Client: The target is a DUF4142 domain-containing protein from Acetobacter.

Target sequence: MSFVFRHRVRVFSPLLLVLSGLGGCAYVTPEQPRAPALPVLAKPPPFTAADAEFVQTLNTMDLAQIALAKSATTQAGRSDIALLGATIAKDLGAVQARLAKVATAHTLSLTDKPAPAEQKRIAWVQSAHGAVFDRRYIRYFASAYARIKPALARQVATGTDPTVVAIARDVQTRLADYQAAMR

Starting minibinder sequence: SGAYNDVKTAYQLFRDESGDREALAELRVLYRAAAAMDERRRRGEFEGREEERREREEVYEILYRFMQQYGDRIQREHPEIFEALADAYDELRR

Structure prediction before any mutation:
């Protein structure tokens, strides 16, 4: 039972090898022996247009969430919301750093600001303190999470770049945990 | 001032996100009324608390009629815009 083929393409049929070897005067024999076949590292999946769109979409959501999470640390009425804000800002800051690395690796441009309409939503949440801030922030988070959730699920299910898929899975888990904690 | 900020935010978002020109025109009437009241307050142009209260009631009436006509649809299609208008409504009431 041979499972050697699971690992790599190594060799043509024995007949082909024998012909090459028996043709010691064969025209296809290289002047020097082939180096041992390195394990062919699995070719990295291509970075697709879909991967780029996802990275850009997640970057935009990430910027908005970081800005509001930082505001929550000083503006929330509930102490658990303020503490969660500090956690979210730290966690999504780390996600943003990973997105920036992916973008640099693929010469992908990332915005440094949310869309203008999103900026107005952020400012409106930030204009409040205490219980009013908490209600606006919780509503904003739930709405933003609902909007990104399908893109996260698609990337996890059908994404080709393993780094981007790993980021999508991480964010998927984190956002679900944050929403549960905002109750 | 908080009611004006809420109405302004609602107007700006609705203008950018909705294709309903008729609703936008009605929301603009509300926005202009709230802006005028806020401007007079900032300039100290009210003769007293009663005049300010009457103008606040006029803005409240415009908002009330707008929400009666469009509120259910805005709540379904633009829940964050609805929340801003509801916050303005609550402030203008008391």

Consultant: All structures and outcomes here are computed predictions, untested by experiment.

Client: What does L13F do in the binder's helix 1?

Consultant: The starting design has no reliable placement on the target, so L13's partners are unknown. The edit is predicted to impair binding. The mutant's placement is also uncertain, leaving no contacts to explain why. The start remains the reference, meaning the best design so far.

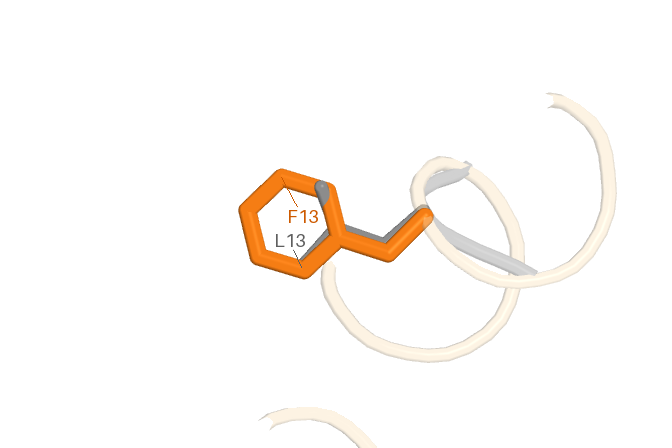
L13F, with no target residue near enough to draw; close-ups show the old side chain in gray, the new one in orange and target residues in blue. The close-ups each come from a single predicted structure, whose polar contacts are dashed; a bond that most other predictions lack is treated as absent in the text.

Client: And D87E, in helix 4?

Consultant: D87 likewise has no dependable contacts here. This mutant is expected to be a weaker binder, and its pose stays unresolved. Since the charge is unchanged, side-chain length may matter.

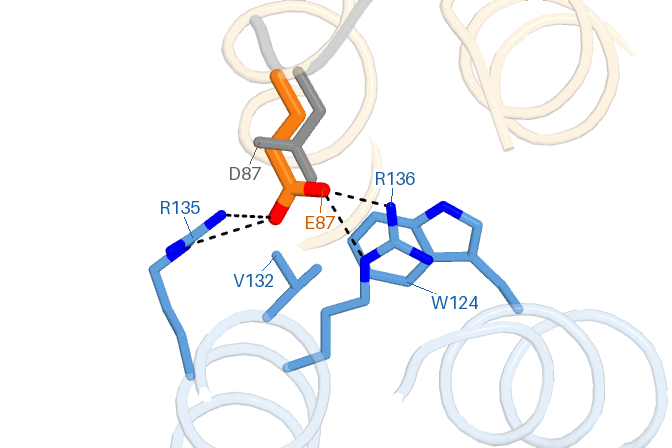
D87E beside target W124, V132, R135 and R136.

Client: What about E83D, on the same helix?

Consultant: E83's partners are also unknown. Shortening it is predicted to improve binding, so this mutant becomes the reference. It has a credible pose, with D83 forming a salt bridge to target R139. The shorter acid may hold its charge in a better position.

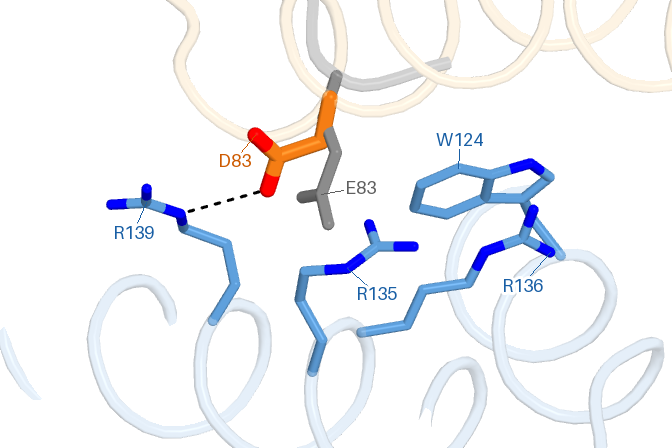
E83D with target W124, R135, R136 and R139.

Client: How does D87R fare?

Consultant: In the reference, D87 makes salt bridges to target R135 and R136. The mutant is expected to be a far weaker binder. It loses its defined pose, plausibly because a positive side chain now faces two arginines.

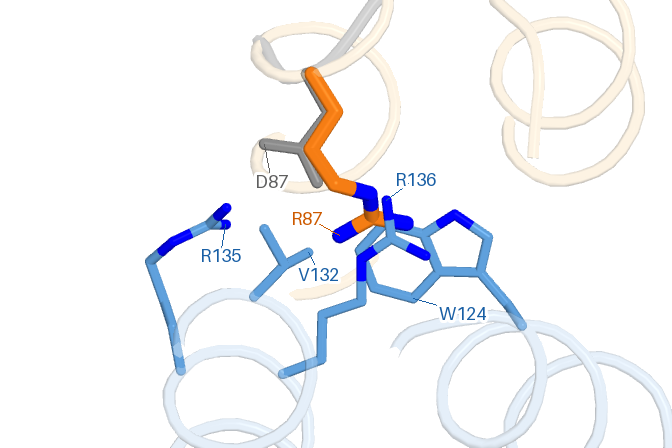
D87R, overlaid on the reference pose, near target W124, R135 and R136.

Client: What happens with E17D, in helix 1?

Consultant: E17 forms a salt bridge with target R121. The edit is predicted to impair binding severely. No reliable pose remains; perhaps this design depends on glutamate's reach to stay in place.

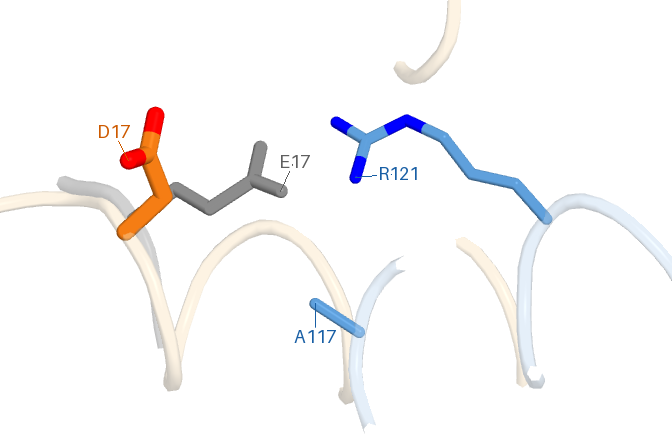
E17D, overlaid on the reference pose, near target A117 and R121.

Client: And A84M, in helix 4?

Consultant: A84 rests against target W124. With methionine, the design is expected to be a much stronger binder and becomes the reference. M84 touches the same tryptophan, and its longer nonpolar chain probably covers the ring better. Elsewhere, binder T9 now meets target K120, binder E80 gains a hydrogen bond to target S143, and binder R15 no longer sits near the like charge of K120. These changes may contribute too.

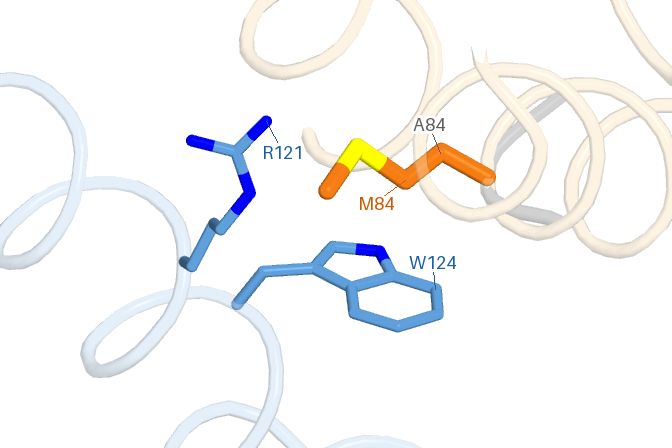
A84M beside target R121 and W124.

Client: What does E80Y do, one turn away?

Consultant: E80 has salt bridges to target R121 and R147, plus that bond to S143. Tyrosine is predicted to impair binding. It lies against target R121, W124 and Y140, but this packing apparently cannot repay the lost polar interactions.

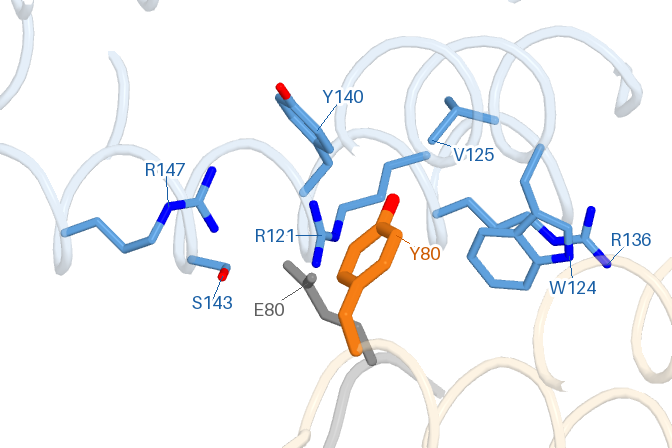
E80Y among target R121, W124, Y140, S143 and R147.

Client: How about Q12E/E80D?

Consultant: Q12, in helix 1, leans on target K120, while E80 engages target R121, R147 and S143. Together the edits are predicted to improve binding, and both enter the reference. E12 still touches K120, and D80 packs against R121 and keeps only that salt bridge. Extra negative charge near the lysine might help, as might a snugger fit at R121, but neither edit can be credited alone.

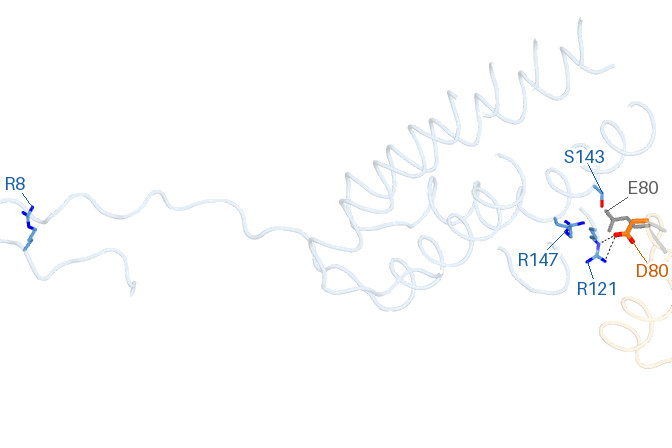
E80D with target R8, R121, S143 and R147.

Client: And D80S/M84V?

Consultant: D80 pairs with target R121, and M84 lies against target W124. This mutant is expected to be a far weaker binder. S80 offers R121 a hydrogen bond, V84 still touches W124, and binder T9 loses target K120. The missing charge, the smaller nonpolar side chain or both could be responsible.

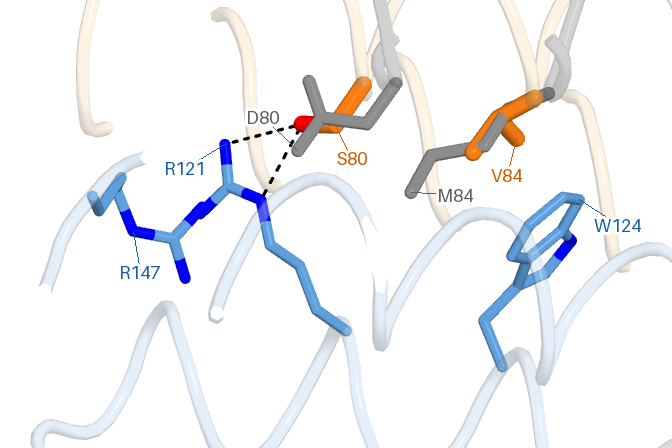
D80S/M84V near target R121, W124 and R147.

Client: What comes of D83W?

Consultant: D83 holds the salt bridge to target R139. Replacing it with tryptophan is predicted to impair binding. W83 packs against that arginine, and binder T9 again loses target K120. A neutral ring seems a poor substitute for the charge pair.

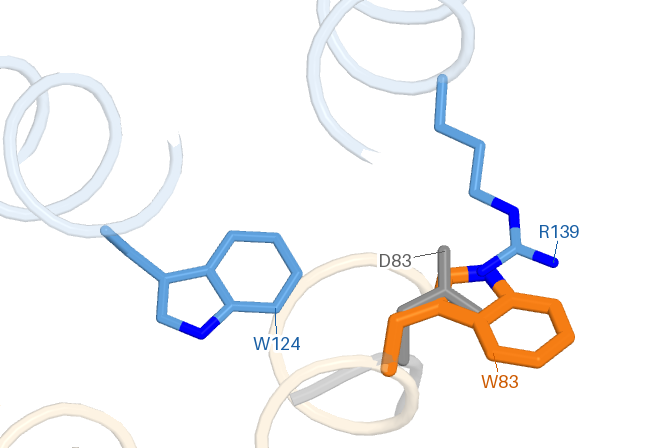
D83W beside target W124 and R139.

Client: What about E12Y?

Consultant: E12 sits against target K120. Predicted binding is about the same, so the reference keeps E12. Tyrosine makes the same contact, suggesting that a negative charge is not essential here.

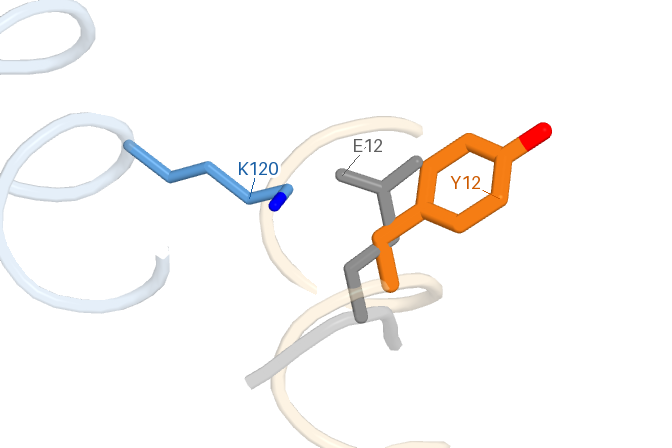
E12Y next to target K120.

Client: How does E17D behave in the present reference?

Consultant: E17 still pairs with target R121. This time the mutant is expected to bind about as well as the reference, which keeps E17. D17 preserves the salt bridge. The edits adopted in between may steady the interface enough to tolerate a shorter acid, so an edit's effect can depend on the surrounding sequence.

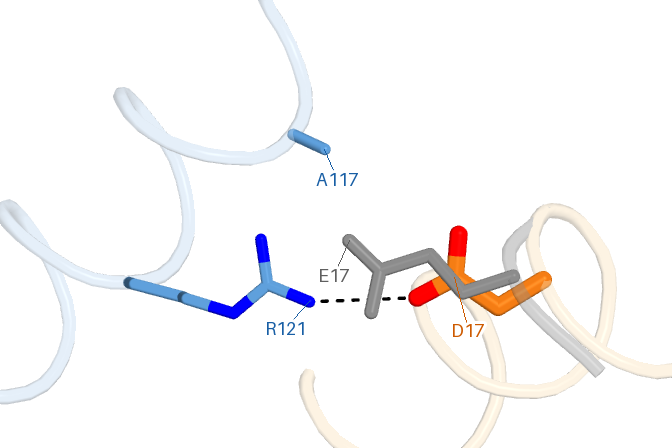
E17D beside target A117 and R121.

Client: And D83M?

Consultant: D83's partner is target R139, through their salt bridge. The mutant is expected to be a weaker binder. M83 touches target W124, R135, R136 and R139, and binder P79 and D80 gain packing too. However, the salt bridge disappears, binder N5 loses its hydrogen bond to target S127, and binder T9 and D87 come off W124. As with tryptophan, packing apparently fails to replace the acid.

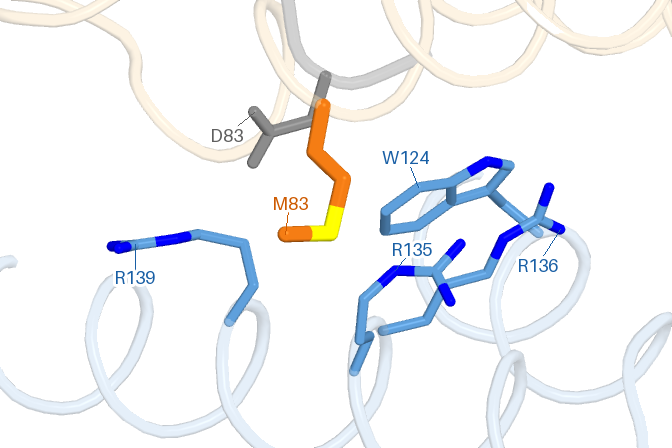
D83M among target W124, R135, R136 and R139.

Client: What does N5G/D80P do?

Consultant: N5, in helix 1, hydrogen-bonds to target S127, and D80 pairs with target R121. The combination is predicted to impair binding greatly. G5 has no consistent partner, P80 only grazes R121, and the binder shifts on the target. Both residues can also destabilize helices, so lost contacts and a disturbed backbone are plausible causes, with each edit's share unknown.

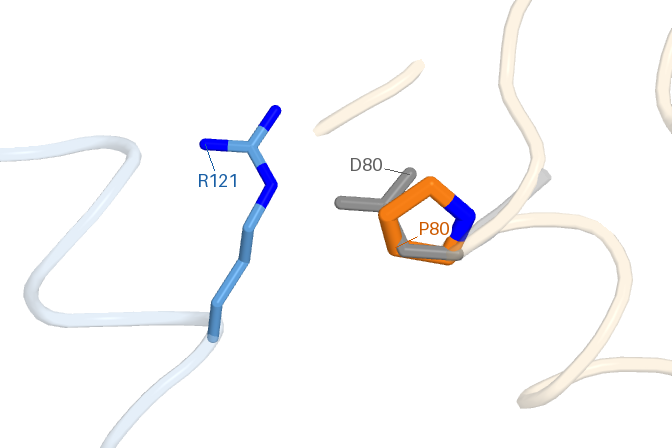
D80P beside target R121.

Client: How about L13V?

Consultant: L13 nestles against target A117, K120 and R121. The edit leaves predicted binding essentially unchanged, and L13 stays. V13 touches only R121, while binder E17 picks up A117, which may offset the loss.

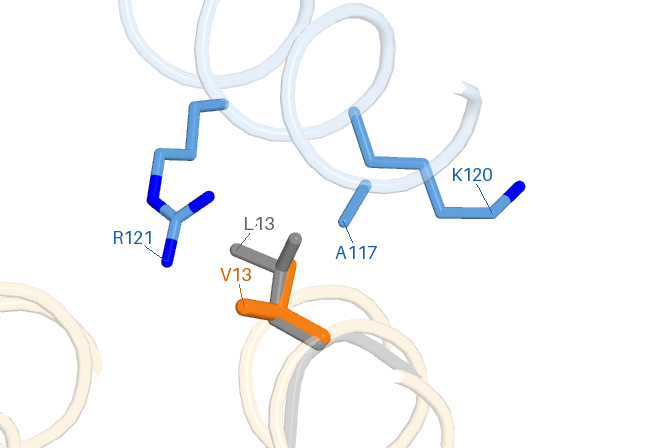
L13V with target A117, K120 and R121.

Client: Which design ranks highest overall?

Consultant: The one carrying Q12E/E80D/E83D/A84M. It has a confidently modelled interface and is expected to be a far stronger binder than the start.

Final sequence: SGAYNDVKTAYELFRDESGDREALAELRVLYRAAAAMDERRRRGEFEGREEERREREEVYEILYRFMQQYGDRIQREHPDIFDMLADAYDELRR

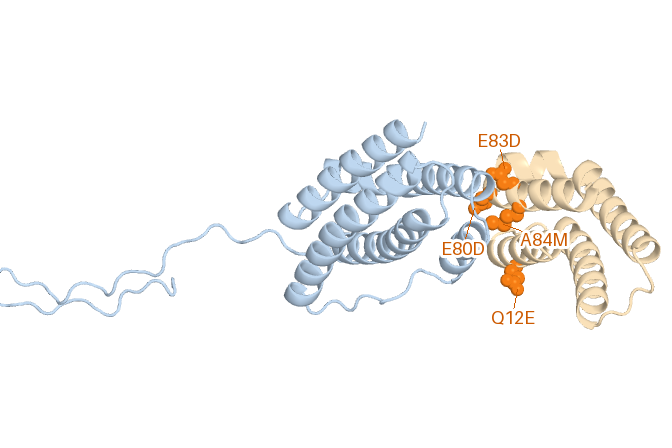
The final complex, with the target pale blue, the binder pale orange and side chains that differ from the start as orange spheres.

Client: What does this target want from a binder?

Consultant: The predictions favor acids facing its helical patch of arginines and lysine, with nonpolar packing on its W124. On binder helix 4, that means D83 for target R139, D87 for target R135 and R136, methionine at 84 against W124, and probably an acid at 80 for target R121. Aspartate is preferred to glutamate at 83 and 87.

On helix 1, binder E17 pairs with target R121, D16 with K120 and D6 with R136, while binder N5 bonds to target S127 and T9 touches K120 and W124. Of these, only E17 is varied alone, and glutamate is the safer choice there. Binder position 12 accepts glutamate or tyrosine, and 13 accepts leucine or valine.

The predictions disfavor arginine at binder position 87, phenylalanine at 13, trading the acids at 80 or 83 for bulky neutral side chains, and the combinations D80S/M84V and N5G/D80P.